How can a small protein cover exposed nonpolar side chains while accommodating the charged groups around them? That is the problem posed by this largely helical site on a HEPN AbiU2-like domain-containing protein from Clostridia, where tyrosine, methionine, leucine and isoleucine lie among acidic and basic residues.

Target sequence: MAIMKFNEQFYRNYNELYTMIKQCYCEVAILEAYIELQKDRPDLYNKVINISNQFVFLLQKDLELTLWKIYYDNDSKANTIPKFRNTVNDILRNCNCPDKQVKKQKGNRKTEETVKIMRRQFLAHTDMTRDDNRIEVSDMCELLDVMCKEFNCICEVVDDDQVIGISENEIGKQKYSCQMQLLSLYIQKQDS

The starting design is a 64-residue minibinder with three helices: MIDFDEDFDESIESIFKEVVERSGGSSDSESSNKELSEFREAYSSNDQEGMRAIFKYLLRNLKP

This is the structural model for those sequences.
């Protein structure tokens, strides 16, 4: 029964990935809320239409960039879910636990198509506003779910009180909180 | 970076009550209490479809 040992850099890398995944879910929630706002309450969306359009555009760009950075960035200094998986698998091999290797999570045809579009954007330097480069928020969320599942599988194998996965309950509460806070911007204050 | 569930829970209920009051003006009670009860149940059970439905309901009932 070998005990896995982790250094301070491992915990920093974990915390960074954890924070970035949660931020992605918040951005998905906000973008989803703006889609509903545009559809059902264009009067509210249009009160500050230039700000609304710019914010949606910037959130879209940030979500795509962050998904790329946490998984597909090939920079040697990048902190990515695959590198986190490989680090844990290396430690498991050194502890003579080779049958506990964490595997890459499988996507589906839709997530594979999303990744192909992202590769065109980030490796070929093409404009993400073009129709053939557009990625829907729902497609980004499906890809994020695959990434989060892989991250959680790694955390489960680590089995350390400081390395905890992100539960569906936590994701749901984060998304709902973001959307309710967005609604609060449109509540008119009477005595201010 | 803001991920303390307890703080969000209290904030969410406060926002919900404020939105319901401004949407209908009916702090009377039967309608407000039912919707708040449905919110609490969906939130506590992690019913994401229920929470999404509540979000859409509140959005549609915001005053201009």
């Amino acid at each position: 029964m070998a005990i896995m040992k982790f250094n301070e850099q491992f915990y920093r890398n974990y915390n960074e990935l954890y924070t970035m995944i949660k931020q992605c879910y918040c951005e998905v929630a906000i973008l989803e809320a703006y889609i509903e706002l545009q559809k059902d309450r264009p009067d509210l969306y249009n009160k500050v239409i230039n700000i609304s359009n710019q914010f949606v555009f910037l959130l879209q760009k940030d979500l795509e960039l962050t998904l790329w950075k946490i998984y597909y960035d090939n920079d040697s200094k990048a902190n990515t879910i695959p590198k986190f998986r490989n680090t844990v698998n290396d430690i498991l091999r050194n502890c003579n636990c080779p049958d506990k290797q964490v595997k890459k999570q499988k996507g589906n045809r839709k997530t594979e198509e999303t990744v192909k579009i992202m590769r065109r954007q980030f490796l070929a330097h093409t404009d993400m506003t073009r129709d053939d480069n557009r990625i829907e928020v729902s497609d980004m969320c499906e890809l994020l779910d695959v990434m989060c599942k892989e991250f959680n599988c790694i955390c489960e194998v680590v089995d350390d009180d400081q390395v905890i996965g992100i539960s569906e309950n936590e994701i749901g509460k984060q998304k709902y909180s973001c959307q309710m806070q967005l609604l609060s911007l449109y509540i008119q204050k009477q005595d201010s | 970076m803001i991920d303390f569930d307890e703080d969000f829970d209290e904030s969410i209920e406060s926002i919900f009550k404020e939105v319901v009051e401004r949407s209908g003006g009916s702090s009377d009670s039967e309608s407000s209490n039912k919707e708040l009860s449905e919110f609490r149940e969906a939130y506590s059970s992690n019913d994401q479809e229920g929470m999404r439905a509540i979000f859409k309901y509140l959005l549609r009932n915001l005053k201009p």

All structures and binding effects described here come from calculation rather than experiment. Each mutant carries one or more swaps in the binder and is compared with the parent, meaning the best design up to that point.

## Mutant 1

What follows from proline in place of Leu59 and leucine in place of Pro64?

Prediction: The calculation disfavors the pair, and the parent stays. In helix 3, binder Leu59 rests against target Glu36, Leu37, Arg41 and Leu183 and makes a backbone hydrogen bond to Arg41, whereas the terminal Pro64 only grazes the target. The mutant cannot be placed reliably. Proline may distort the helix, but neither swap is tested alone.

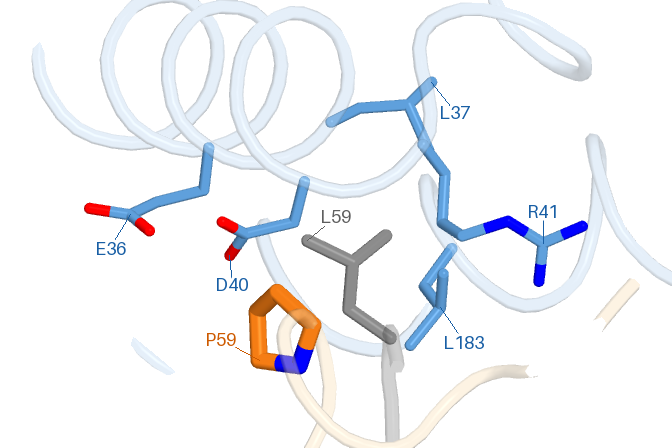
Proline in place of Leu59, with the old side chain gray, the new one orange, and target Glu36, Leu37, Asp40, Arg41 and Leu183 blue. The close-ups each come from a single predicted structure, whose polar contacts are dashed; some don't hold up in repeat predictions, and the text doesn't count them.

## Mutant 2

How does serine in place of Ile2 fare?

Prediction: The score is essentially unchanged, so the parent stays. This loop isoleucine only brushes target Gln174 and serine finds no lasting partner, so little seems to be at stake.

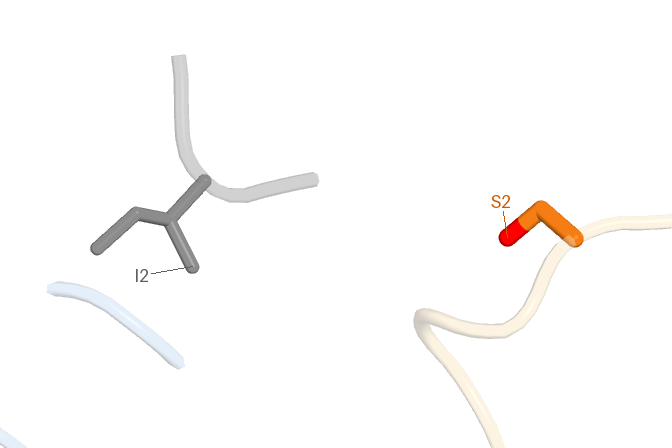
Serine in place of Ile2, with the old binder overlaid on the new pose and no target residue near enough to draw.

## Mutant 3

What comes of isoleucine in place of Val19 and glycine in place of Asn46?

Prediction: The modelled interface improves, and this mutant becomes the parent. In helix 1, the larger isoleucine keeps valine's contact with target Ile187 and also reaches Leu183. The loop glycine gives up asparagine's packing against target Asn169, while binder Leu62 gains target Tyr186. Fuller nonpolar packing is a plausible cause, though the swaps cannot be credited separately.

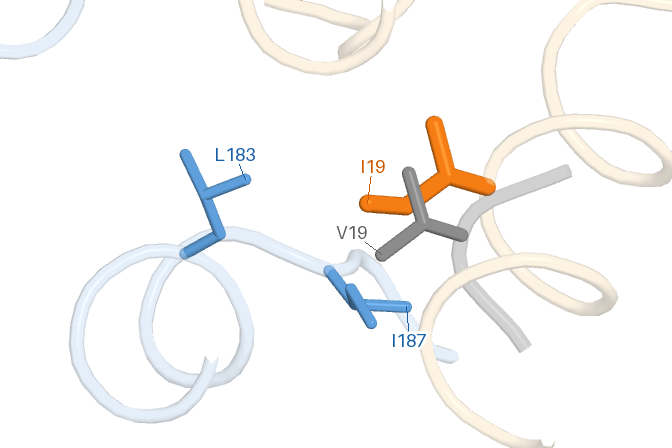
Isoleucine in place of Val19, with target Leu183 and Ile187.

## Mutant 4

What does asparagine in place of Phe39 do?

Prediction: It is predicted to stabilize the complex and is kept. In helix 2, phenylalanine leans on target Tyr176, whereas asparagine hydrogen-bonds to it. Tyrosine has a hydroxyl as well as a ring, and a small amide probably suits that polar edge.

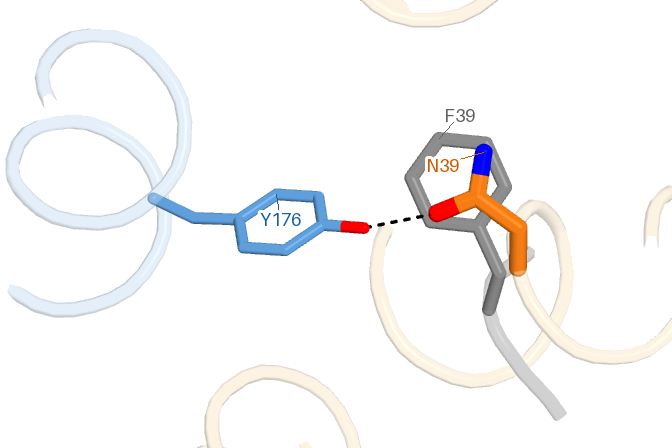
Asparagine in place of Phe39, with target Tyr176.

## Mutant 5

What happens with tryptophan in place of Tyr43, glutamate in place of Phe55 and glycine in place of Asn61?

Prediction: This mutant is far inferior by the score and is dropped. Binder Tyr43 lies against target Lys173 and Tyr176, binder Phe55 covers target Ala33, Glu36, Gln179 and Leu183, and binder Asn61 hardly meets the target. No dependable arrangement emerges for the mutant. A carboxylate near target Glu36 could be costly, as could tryptophan's bulk or glycine's flexibility in helix 3.

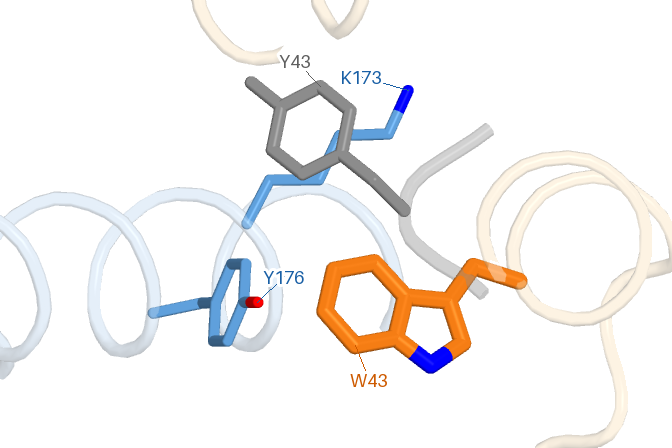
Tryptophan in place of Tyr43, overlaid on the parent's pose, with target Lys173 and Tyr176.

## Mutant 6

How do arginine in place of Tyr43 and leucine in place of Gln48 fare?

Prediction: The calculation strongly disfavors them, and neither is kept. Binder Gln48, in helix 3, sits against target Gly172 and hydrogen-bonds to the backbone of target Glu168. Leucine's side chain cannot make that bond, and arginine would bring positive charge toward target Lys173. Both explanations are tentative because the mutant's placement is uncertain.

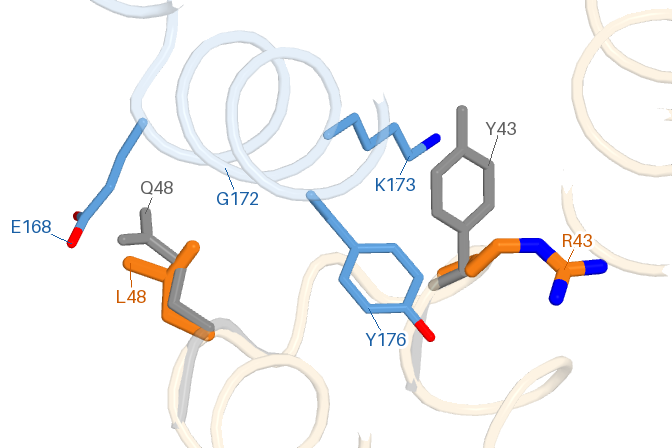
Leucine in place of Gln48 and arginine in place of Tyr43, with target Glu168, Gly172, Lys173 and Tyr176.

## Mutant 7

What is the effect of tryptophan in place of Pro64?

Prediction: The modelled interface deteriorates, so proline stays. In this parent, Pro64 makes backbone hydrogen bonds to target Lys47 and Gln188. Tryptophan instead lies on target Leu44 and Lys47, and binder Leu62 loses its contact with that leucine. These losses apparently outweigh the new packing, even with binder Ile54 reaching target Tyr176.

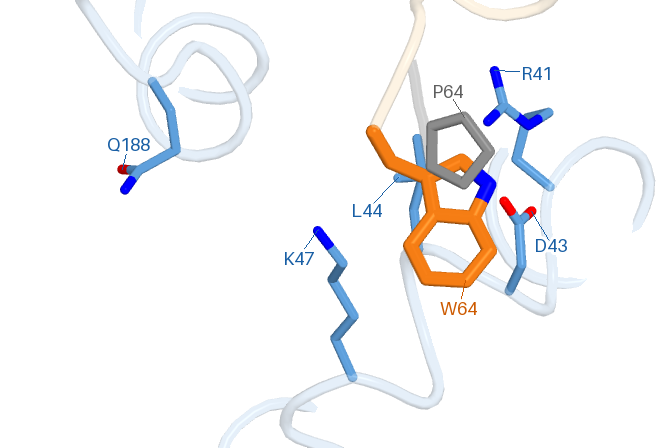
Tryptophan in place of Pro64, with target Arg41, Asp43, Leu44, Lys47 and Gln188.

## Mutant 8

What follows from valine in place of Phe16 and arginine in place of Ser44?

Prediction: The mutant is superior by the score and becomes the parent. In helix 1, phenylalanine skims target Met180, and valine skims both Met180 and Tyr176. Binder position 44, in helix 2, scarcely reaches target Lys173 with either side chain. Such faint contacts do not explain the gain.

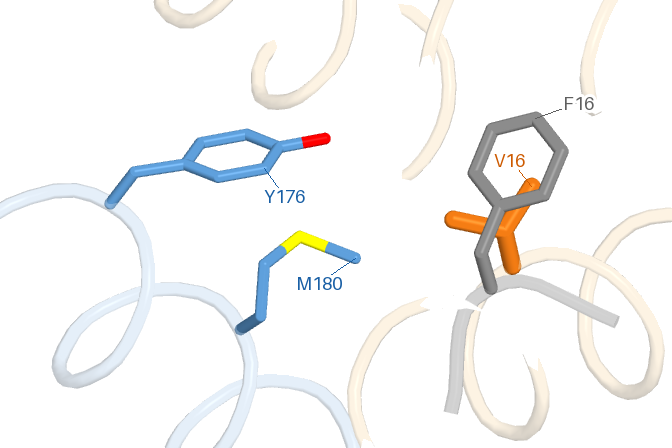
Valine in place of Phe16, with target Tyr176 and Met180.

## Mutant 9

What happens with phenylalanine in place of both Ile12 and Met51?

Prediction: The pair is predicted to destabilize the complex greatly and is discarded. Binder position 12 keeps target Met180 but loses Tyr176 and Ser177. Position 51 keeps target Tyr176 but shifts from Gly172 toward Gln179 and Met180. Binder Gln48 also loses its hydrogen bond. Rigid rings may fit poorly where aliphatic chains lie close against the target helix.

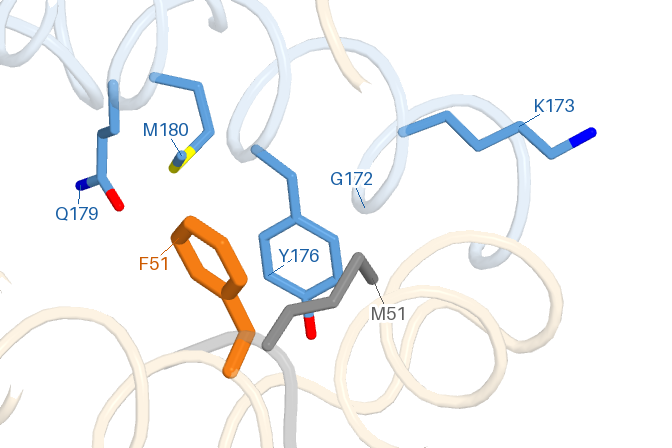
Phenylalanine in place of Met51, with target Gly172, Lys173, Tyr176, Gln179 and Met180.

## Mutant 10

How do valine in place of Ile2 and proline in place of Leu62 fare?

Prediction: The modelled interface deteriorates sharply, and the parent stays. Binder position 2 has no lasting contact either way. In the binder's tail, Leu62 makes a backbone hydrogen bond to target Arg41 and nestles against Leu44 and Tyr186, whereas proline merely grazes Arg41. Losing this anchor is the likelier cause.

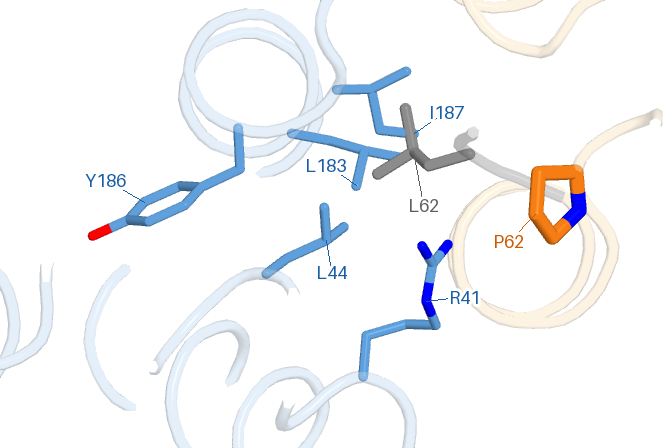
Proline in place of Leu62, with target Arg41, Leu44, Leu183, Tyr186 and Ile187.

## Mutant 11

What comes of glutamate in place of Phe4 and aspartate in place of Glu18?

Prediction: The calculation finds little difference, and neither swap is kept. Binder loop position 4 loses its packing against target Gln174, Ser177 and Cys178, while position 18 still meets target Ile187. The phenylalanine contacts may be dispensable, unless the swaps offset each other.

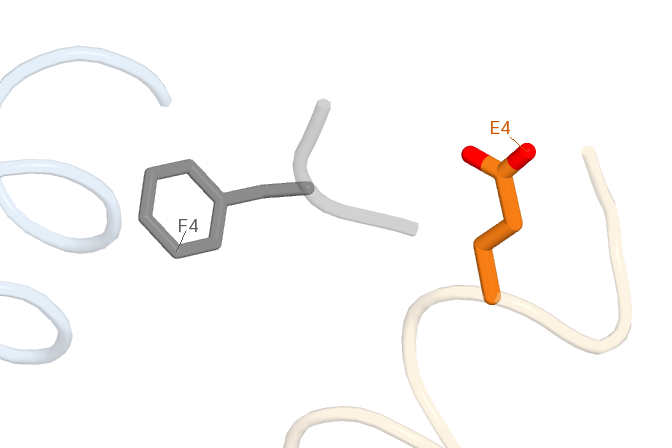
Glutamate in place of Phe4, with the old binder overlaid on the new pose and no target residue near enough to draw.

## Mutant 12

What do tyrosine in place of Glu18 and arginine in place of Leu58 do?

Prediction: The mutant is inferior by the score and is set aside. Tyrosine retains the contact with target Ile187. In helix 3, leucine rests on target Met180, but arginine only brushes Leu183, and binder Ile19 and Leu62 each lose a partner. A charged group probably suits this nonpolar patch poorly.

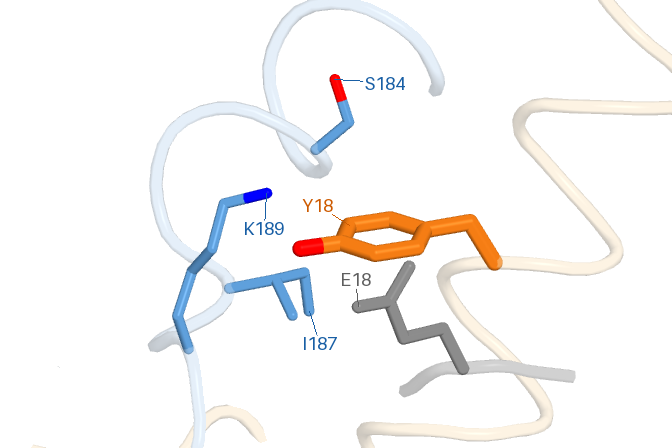
Tyrosine in place of Glu18, with target Ser184, Ile187 and Lys189.

## Mutant 13

What follows from histidine in place of Arg22 and leucine in place of Lys56?

Prediction: The score is about level, and the parent stays. In helix 1, histidine keeps arginine's contact with target Ile187 but not with Lys189. Leucine, like lysine, lies against target Glu36. Elsewhere, packing gained on target Met180 may balance that lost on Ser184 and Tyr186.

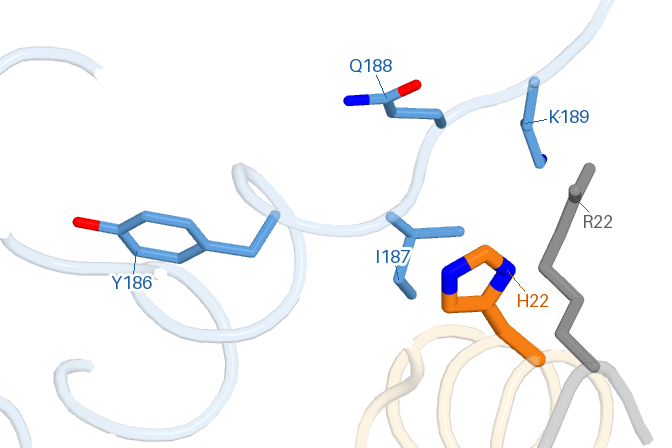
Histidine in place of Arg22, with target Tyr186, Ile187, Gln188 and Lys189.

## Mutant 14

How do glutamine in place of Met1 and methionine in place of Ile54 fare?

Prediction: The calculation favors the pair, and both carry forward. The binder's first residue gives up its contacts with target Gln23 and Cys26, while position 54, in helix 3, stays against target Tyr176. Flexible methionine may fit that ring better, but the contacts show no clear cause.

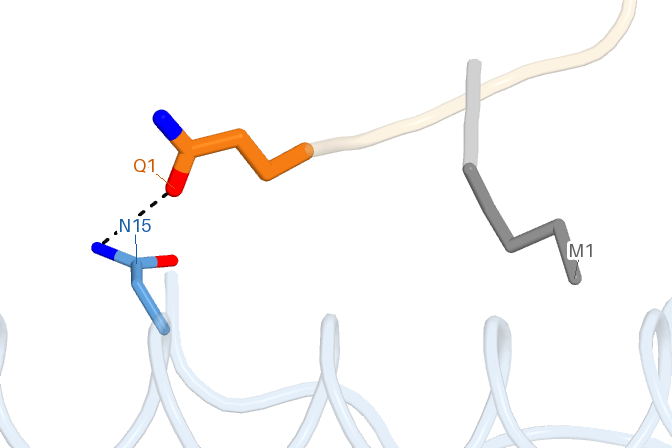
Glutamine in place of Met1, with the old binder overlaid on the new pose and target Asn15 drawn.

## Mutant 15

What happens with glutamate in place of Asp9, leucine in place of Glu18 and asparagine in place of Ser45?

Prediction: Together they are predicted to stabilize the complex, giving a new parent. Binder positions 9 and 45 have no persistent target partner before or after. Position 18 still meets target Ile187, now with a nonpolar side chain. That match may help, though its contribution is not isolated.

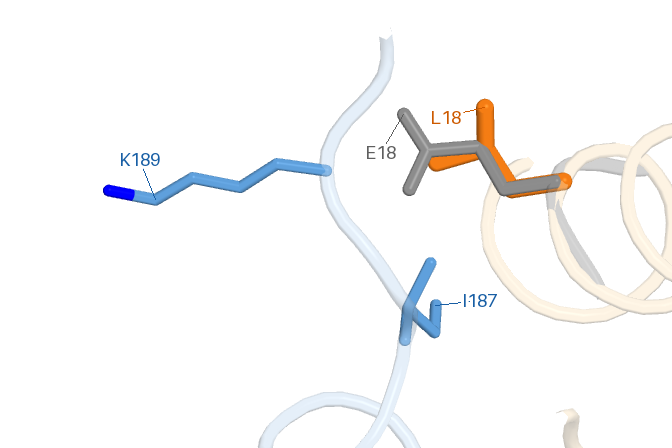
Leucine in place of Glu18, with target Ile187 and Lys189.

## Mutant 16

What comes of histidine in place of Arg22, lysine in place of Ser32 and phenylalanine in place of Tyr57?

Prediction: The mutant is far inferior by the score and is dropped. Binder Arg22 now contacts target Ile187 and Gln190 and hydrogen-bonds to the Gln188 backbone, while histidine retains only Ile187. Arginine may have more to lose than in mutant 13. The other swaps could also matter, although neither position steadily touches the target.

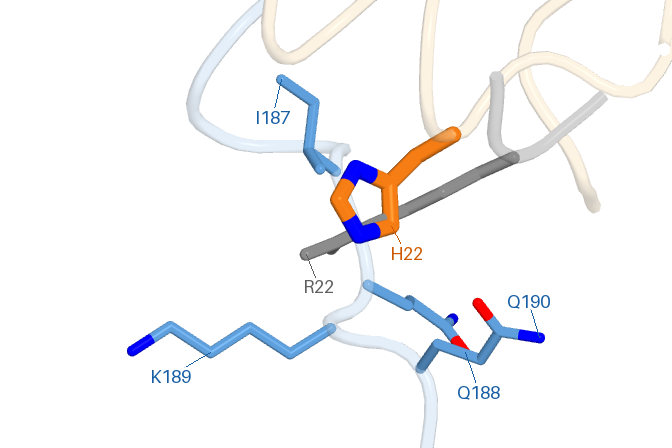
Histidine in place of Arg22, with target Ile187, Gln188, Lys189 and Gln190.

## Mutant 17

What do glutamate in place of Asp5 and histidine in place of Arg22 do?

Prediction: The calculation strongly disfavors them, and the parent stays. Binder loop residue Asp5 hydrogen-bonds to target Tyr18 and forms a salt bridge with Lys22, despite lying near the like-charged Glu170. Glutamate pairs with target Lys173 instead, and histidine again loses the bond to target Gln188. Either loss of polar contacts could contribute.

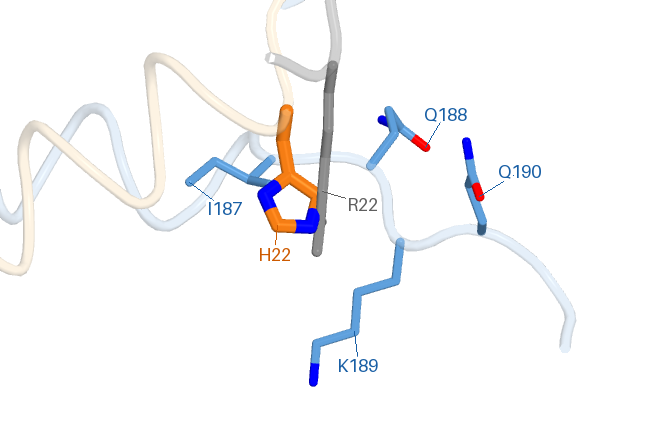
Histidine in place of Arg22, shown with target Ile187, Gln188, Lys189 and Gln190.

## Mutant 18

What is the effect of lysine in place of Ser32?

Prediction: The modelled interface deteriorates greatly, so serine stays. Neither residue steadily contacts the target from this helix 2 position. Elsewhere, binder Ile12 loses target Met180 and binder Leu58 loses target Leu183, while other contacts form. The effect seems indirect, and it means that histidine need not explain the result for mutant 16.

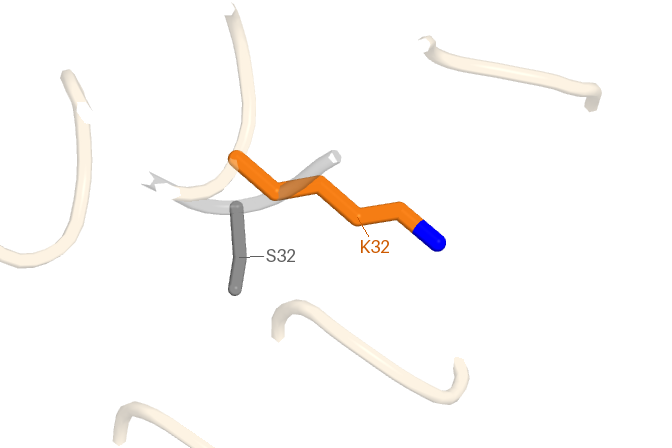
Lysine in place of Ser32, with no target residue near enough to draw.

## What this target wants

The best design is mutant 15, which is far superior to the start by the score and has a confidently predicted interface. It carries Gln1, Glu9, Val16, Leu18, Ile19, Asn39, Arg44, Asn45, Gly46 and Met54.

Final sequence: QIDFDEDFEESIESIVKLIVERSGGSSDSESSNKELSENREAYRNGDQEGMRAMFKYLLRNLKP

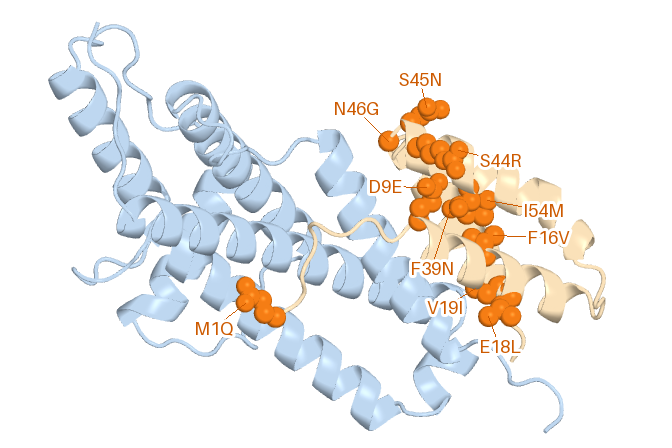
The final complex, with the target pale blue, the binder pale orange and the side chains that differ from the start as orange spheres.

The predictions favor aliphatic side chains along target Tyr176, Met180, Leu183 and Ile187, supplied by binder Ile12, Ile15, Leu18, Ile19, Met51, Met54 and Leu58. Binder Phe55, Leu59 and Leu62 extend this nonpolar cover to the target stretch from Ala33 to Leu44, and binder Tyr43 sets a ring against target Lys173 and Tyr176.

Around that core, the favored design places polar partners. Binder Asn39, the only gain traced to a single swap, hydrogen-bonds to target Tyr176. Binder Gln48 and Arg22 bond to the target backbone, while binder Asp5 and Arg60 pair with target Lys22 and Asp40, respectively.

The predictions disfavor lysine at binder position 32 and tryptophan at 64, each tested alone. Combined swaps also suggest avoiding proline at 59 or 62, charge at 55 or 58, phenylalanine at 12 and 51 together, and replacement of Tyr43 or Gln48.